The target is a bacterial DinB-like domain-containing protein.

Target sequence: MTTSQLLGVHLQQLITGPNLTGSHLSQHLDDVSVNEAITSLYGLNSIAQLVFHIHYYINAVGDVLEGKPLLAKDSLSFNVPLINTEAAWQLQKEQLYAATHRCAQLAKDFPQEKLKEDFVVEKYGSYEHNLVGLLEHSHYHFGQMVIIKKILRAQVK

Starting minibinder: MPDPNTLEGRLFRIQIYGVVLALERYGFSRDEVVRALQTDDDEHIPVAERSARVLAKNPPRWPPFRR

Here is the predicted structure of the unmutated complex.
Amino acid sequence: MTTSQLLGVHLQQLITGPNLTGSHLSQHLDDVSVNEAITSLYGLNSIAQLVFHIHYYINAVGDVLEGKPLLAKDSLSFNVPLINTEAAWQLQKEQLYAATHRCAQLAKDFPQEKLKEDFVVEKYGSYEHNLVGLLEHSHYHFGQMVIIKKILRAQVK
Amino acid sequence: MPDPNTLEGRLFRIQIYGVVLALERYGFSRDEVVRALQTDDDEHIPVAERSARVLAKNPPRWPPFRR
Repeated sequence: MTTSQLLGVHLQQLITGPNLTGSHLSQHLDDVSVNEAITSLYGLNSIAQLVFHIHYYINAVGDVLEGKPLLAKDSLSFNVPLINTEAAWQLQKEQLYAATHRCAQLAKDFPQEKLKEDFVVEKYGSYEHNLVGLLEHSHYHFGQMVIIKKILRAQVK
Repeated sequence: MPDPNTLEGRLFRIQIYGVVLALERYGFSRDEVVRALQTDDDEHIPVAERSARVLAKNPPRWPPFRR
């Protein structure tokens, strides 16, 4: 298995597993209601905001792998649209899952010999660095979502 | 455990240590955070609450292109 194939497999495993932890994102999100998803604890980001946020950067990295420009702005990474129905929440989850599958396929197909080349510009590091960084970022926020879900469920007797 | 000097070992650590590594800087034990992530019982709610507040104040370092 090449490095680019390995990175693509790990991107897909974030959503569908298996992971070495025995946990994966769709496992945790599939039983989250819209009301749970949009609740902000003490002004903290909601689960829905975090879903949008990781989706935003998965799309941005996928675009660069596909040869498109990097247009991401951090100020827009939490500009989630209004979500107030189960259907809208289900759509947000499905969009994350589809974007992750796309990015995983792009990573698997990415030329192995280009992984050490600059991701857009030298100061951003290599393609490999940014694929690993995207994975770390996504797992970080997955951990946040699990933590938030645990707190919300404890508040309901 | 996968060899930490390989890409596979680094990716394994990401699956377990991304949020855990961030929280260790702020005084959490690895074990208490992992249990908060992996159990549904109420014993770890105070850990979960403190973790959520710390993470909200201390975003991850990636991406390098935030500007």

All structures and outcomes here are computed predictions, assessed at the interface, rather than measurements.

## Variant 1

Q: What do R10L and L11A do in the binder's first helix?

A: The variant is predicted to bind much more weakly. Leu11 packs against target Leu6, Leu7 and His10, whereas alanine reaches only His10, probably leaving the hydrophobic patch uncovered. Position 10 also loses its faint contact with target Glu128.

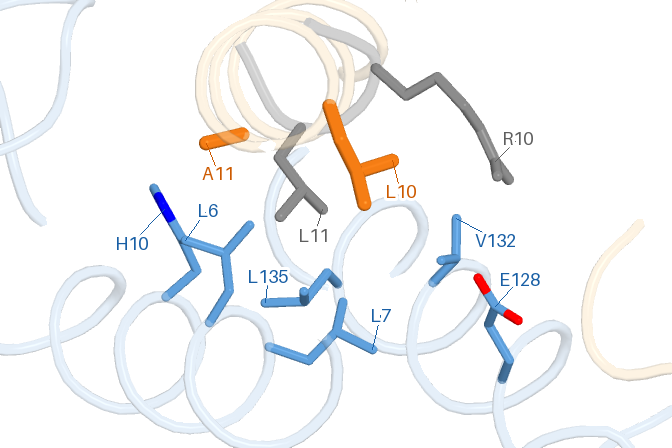
L11A and R10L near target Leu6, Leu7 and His10, with old side chains gray, new ones orange and target residues blue. Only one of the repeated predictions is pictured each time, with dashes for its possible hydrogen bonds; some don't hold up in repeat predictions, and the text doesn't count them.

## Variant 2

Q: How does A52M fare with R66H?

A: It is inferior by the score. Met52, in helix 4, packs against target Leu44, Ile147 and Ile148, where alanine only grazes the surface. His66, in the tail, keeps target Asp74 and adds Tyr57. These gains do not explain the decline.

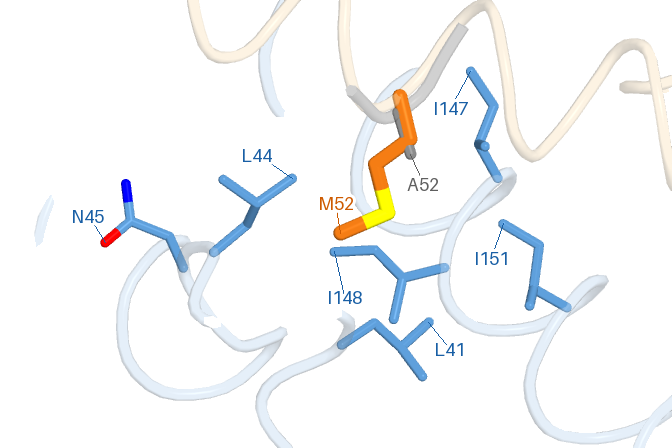
A52M beside target Leu44, Ile147 and Ile148.

## Variant 3

Q: What follows from L11V and T39L?

A: Predicted binding is far weaker, and the binder cannot be placed reliably. Valine may be too short for the patch Leu11 covers, or leucine may disturb the loop where Thr39's backbone hydrogen-bonds to target Lys150.

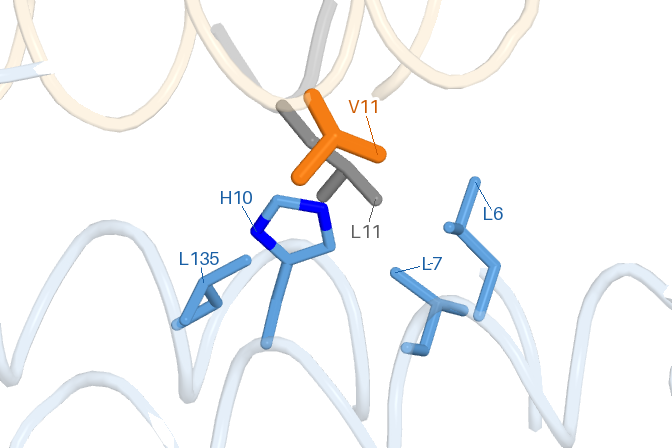
L11V near target Leu6, Leu7 and His10.

## Variant 4

Q: What about L55I with P63W?

A: This pair is far inferior by the score, with no trustworthy binding arrangement. In the parent sequence, Leu55 in helix 4 rests on target Tyr140 and Gln144, and Pro63 on target Tyr57. Replacing rigid proline with bulky tryptophan may reshape the tail, though either mutation could be responsible.

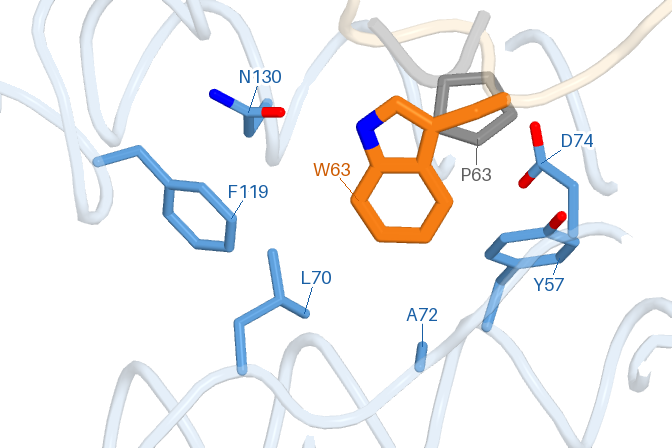
P63W near target Tyr57, Leu70 and Asp74.

## Variant 5

Q: What happens with F12R and S51A?

A: The variant is predicted to bind more tightly and becomes the parent sequence. Arg12 touches target Leu20 as phenylalanine does, and position 51 still just brushes target Ile147. New hydrogen bonds, from binder Gln15 to target Gln13 and the binder's Asp40 backbone to target Lys157, may contribute.

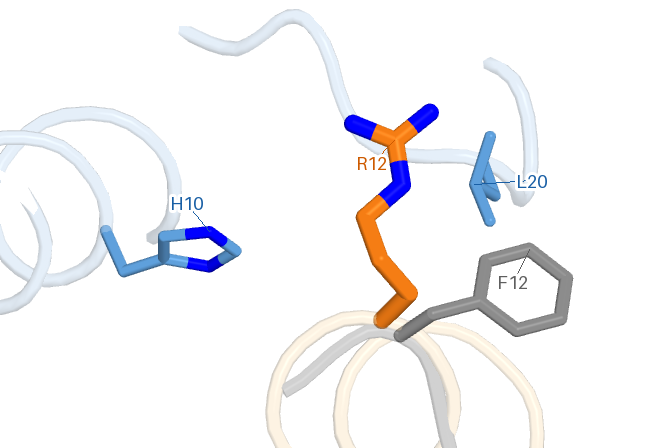
F12R beside target His10 and Leu20.

## Variant 6

Q: How do A48S and F65H compare?

A: They weaken predicted binding. Phe65, in the tail, nestles among target Tyr57, Leu70, Phe119 and Tyr124, but the smaller, more polar histidine keeps only Tyr124, a likely cost. Ser48 retains alanine's contact with target Ile151.

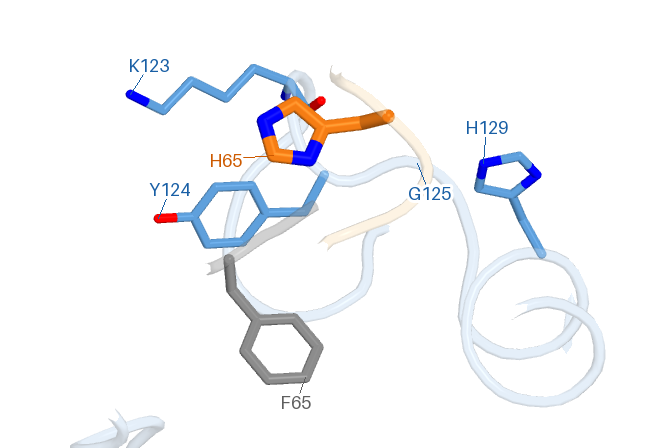
F65H near target Lys123 and Tyr124, with the old binder overlaid on the new pose.

## Variant 7

Q: What is the effect of R12V and L37H?

A: The score is essentially unchanged, and the parent sequence stays. Val12 still meets target Leu20, and His37, in helix 3, still meets target Val146 and Ile147. Both sites appear to tolerate different chemistry.

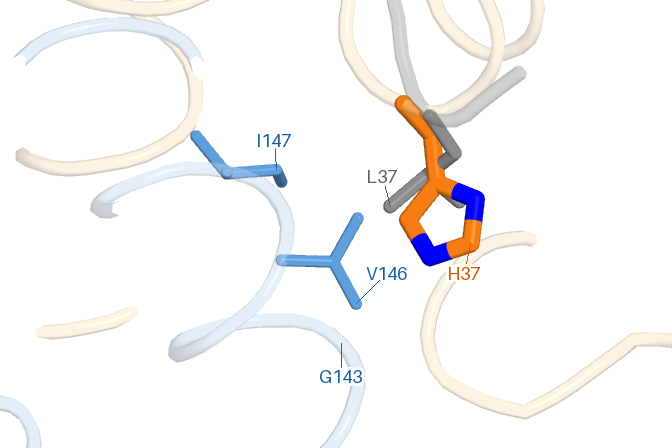
L37H beside target Gly143, Val146 and Ile147.

## Variant 8

Q: Where do A48P and P59K lead?

A: Predicted binding drops sharply. Position 48 loses target Ile151, position 59 loses its slight touch on target Tyr140, and binder Ile45 leaves target Lys150. Proline lacks a backbone NH and plausibly distorts helix 4.

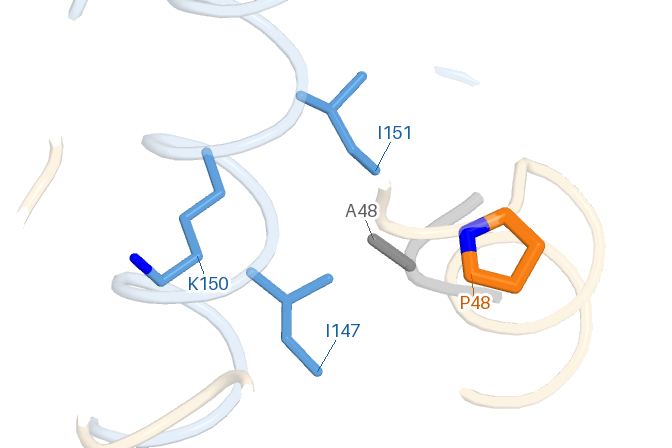
A48P near target Ile147, Lys150 and Ile151.

## Variant 9

Q: What do R13E and I16K bring to helix 1?

A: The variant is far superior by the score and becomes the parent sequence. Ile16's packing on target Leu20 gives way to backbone hydrogen bonds from Lys16 to target Leu20 and Thr21. Position 13 makes no lasting contact either way, but binder Arg10 gains a salt bridge to target Glu136. The helix may sit better, though neither mutation can be credited alone.

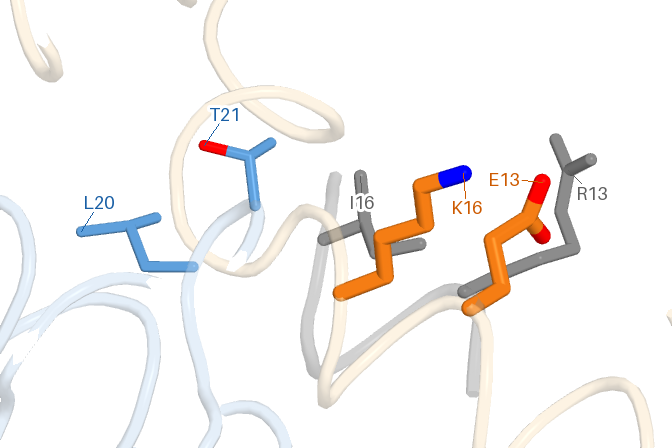
I16K and R13E near target Leu20 and Thr21.

## Variant 10

Q: What results from L7Q and A51F?

A: Much weaker binding is predicted. Polar Gln7 gives up leucine's packing on target Thr3 and Glu128, and binder Arg10 loses its salt bridge, suggesting a loosened helix 1. Phe51 presses on target Ile147 and could also crowd the interface.

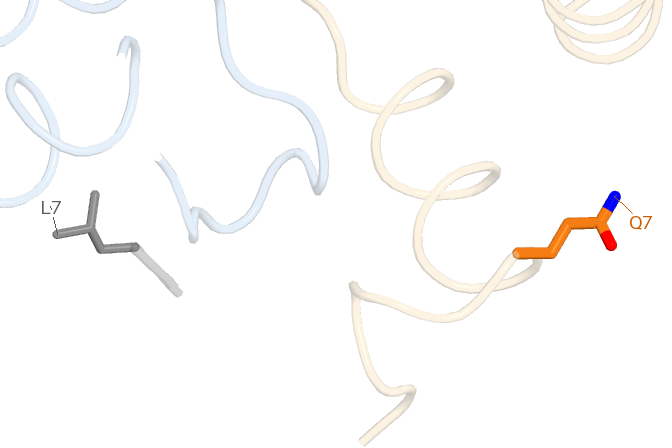
L7Q, with the old binder overlaid on the new pose and no target residue close enough to draw.

## Variant 11

Q: How does helix 3 take A36K and L37F?

A: The pair is inferior by the score. Position 36 loses its backbone hydrogen bond to target Lys150, perhaps through like-charge repulsion. Leu37 contacts target Leu20, Val146 and Ile147, while the larger phenylalanine keeps only Ile147.

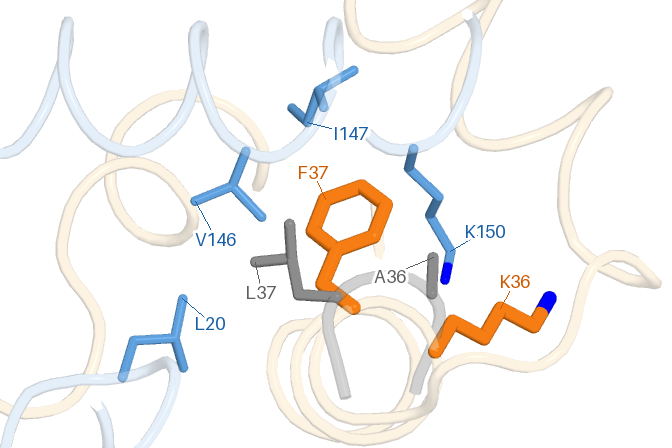
L37F and A36K near target Val146, Ile147 and Lys150.

## Variant 12

Q: What comes of D40T and R67G?

A: Predicted binding is about level, so neither is kept. Loop position 40 only skims target Lys150 before and after. Glycine removes the terminal arginine's glancing contacts around target Asp74, which seem dispensable.

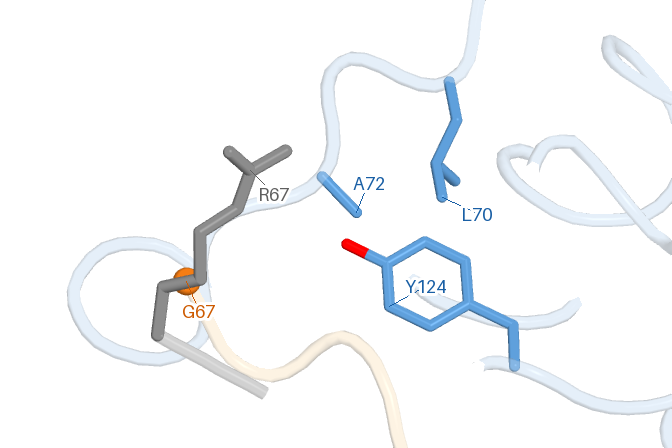
R67G near target Leu70, Ala72 and Tyr124.

## Variant 13

Q: And Q15E with I45R?

A: This variant is predicted to bind far more weakly. Glu15 hydrogen-bonds to target His10 but lacks glutamine's bonds to target Gln13, Pro18 and Leu20. In helix 4, Arg45 trades isoleucine's packing on target Lys150 and Ala154 for Gln155. Either new charge may be poorly accommodated.

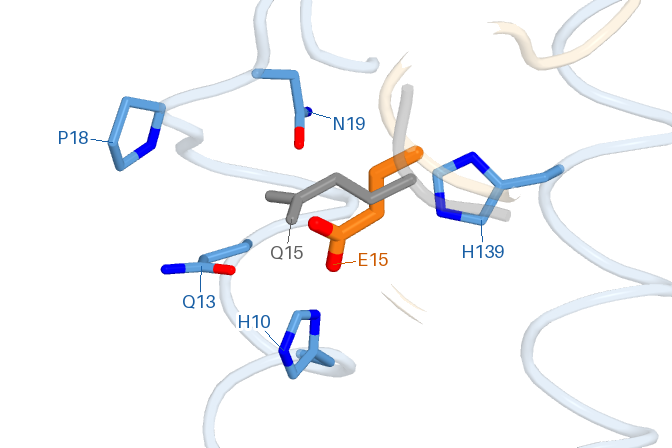
Q15E among target His10, Gln13 and His139.

## Variant 14

Q: What do L11I and A48K change?

A: By the score, the variant is inferior. Ile11 keeps leucine's partners, and Lys48 adds target Lys150 to its contact with Ile151. The contacts give no clear cause, though isoleucine's branching or the adjacent positive charges could matter.

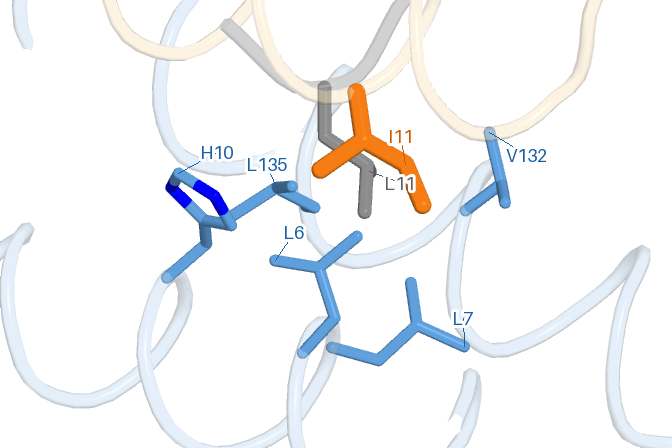
L11I beside target Leu6, Leu7 and His10.

## Variant 15

Q: How do K16Q and P59T perform?

A: Predicted binding hardly moves, and the parent sequence remains. Gln16 loses the backbone bonds to target Leu20 and Thr21, so these appear inessential. Thr59 grazes target Tyr140 like proline; this tolerance hints that A48P was the costlier mutation in variant 8.

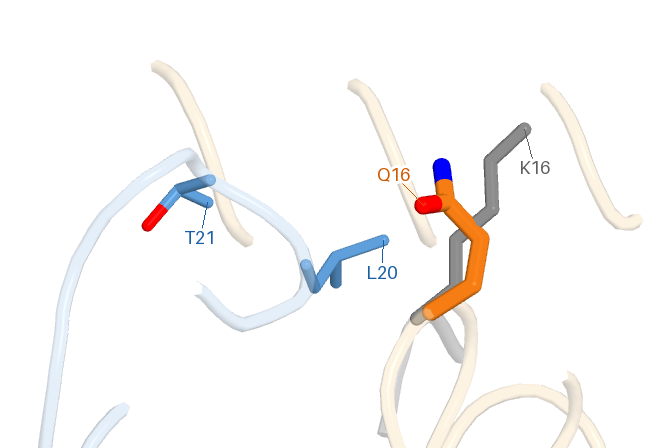
K16Q near target Leu20 and Thr21.

## Variant 16

Q: What if L11I is paired with A52Y?

A: Weaker binding is predicted. Ile11 again keeps its partners. Tyr52 reaches well beyond alanine, spreading across target Tyr42, Leu44, Ile148 and their neighbours, while binder Arg66 loses its salt bridge to target Asp74. As with Met52, extra contact brings no net benefit, though L11I may mask one.

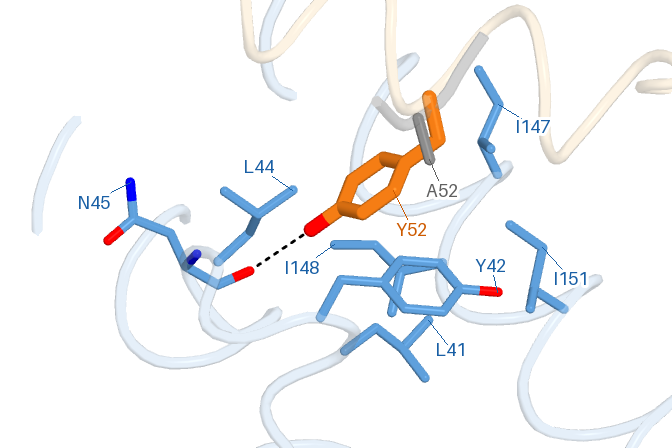
A52Y among target Tyr42, Leu44, Ile147 and Ile148.

## Variant 17

Q: What do D42E and F65W yield?

A: The score is comparable, and neither is adopted. Trp65 keeps phenylalanine's contacts with target Tyr57, Leu70, Phe119 and Tyr124, suggesting that either large hydrophobic ring suits this pocket. Position 42 stays peripheral, shifting from target Ala154 toward Lys157.

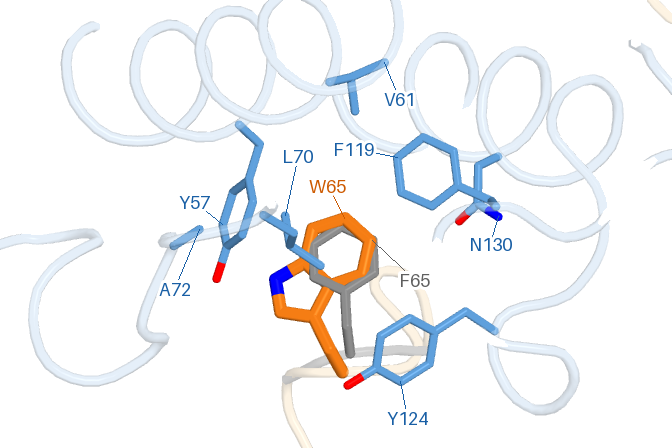
F65W among target Tyr57, Leu70, Phe119 and Tyr124.

## Variant 18

Q: What is the outcome of Q15S with A48L?

A: The variant is superior by the score and becomes the parent sequence. Leu48 extends alanine's contact with target Ile151 to Ile147 and Lys150, plausibly burying more hydrophobic surface. Ser15 exchanges glutamine's network for a hydrogen bond to target His10. That network therefore seems dispensable, and its loss alone is unlikely to explain variant 13.

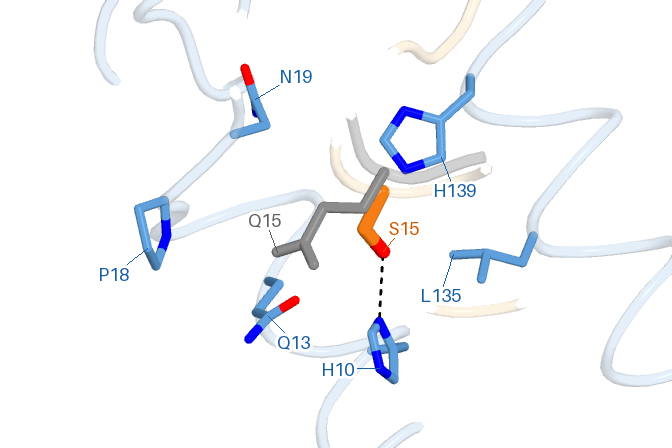
Q15S near target His10, Gln13 and Asn19.

## Variant 19

Q: How does helix 1 respond to I14L and K16P?

A: Predicted binding is much weaker. Leu14 keeps target Glu136 and His139 but loses Leu135. Pro16 cannot donate a backbone hydrogen bond and loses the link to target Leu20. Since glutamine is tolerated there without that link, a distorted backbone or the change at 14 is the likelier cause.

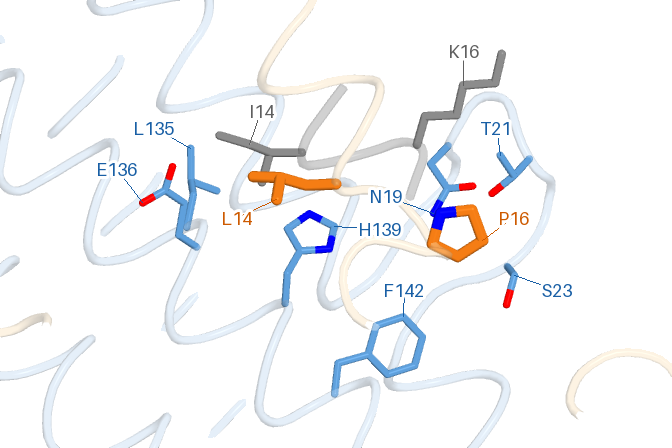
I14L and K16P near target Ser23, Leu135, Glu136 and His139.

## What the predictions favor

Variant 18 is the best overall and is predicted to bind much more tightly than the start. It carries F12R, R13E, Q15S, I16K, A48L and S51A.

Final sequence: MPDPNTLEGRLREISKYGVVLALERYGFSRDEVVRALQTDDDEHIPVLERAARVLAKNPPRWPPFRR

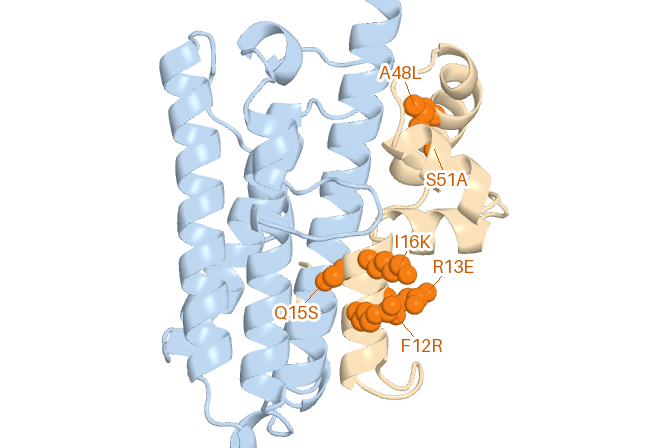
The final complex, with the target pale blue, the binder pale orange and side chains that differ from the start as orange spheres.

The predictions favor hydrophobic anchors in three regions, although the paired mutations leave individual contributions uncertain. In helix 1, binder Leu7, Leu11 and Ile14 cover the target around Thr3, Leu6, His10 and Leu135. In helix 4, binder Leu48 meets target Ile147 and Ile151, while Leu55 meets target Tyr140. In the tail, binder Pro63 and the unvaried Trp62 lie against target Tyr57, and position 65 suits phenylalanine or tryptophan.

Polar contacts complete the modelled interface: binder Arg10, Asp40 and Arg66 pair with target Glu136, Lys150 and Asp74, respectively. Binder position 15 suits a neutral hydrogen-bonding side chain, and 16 accepts lysine or glutamine.

On the binder, the predictions argue against replacing Leu11, a polar residue at 7, histidine at 65, proline at 16 or 48, bulk at 51 or 52, and added positive charge near target Lys150.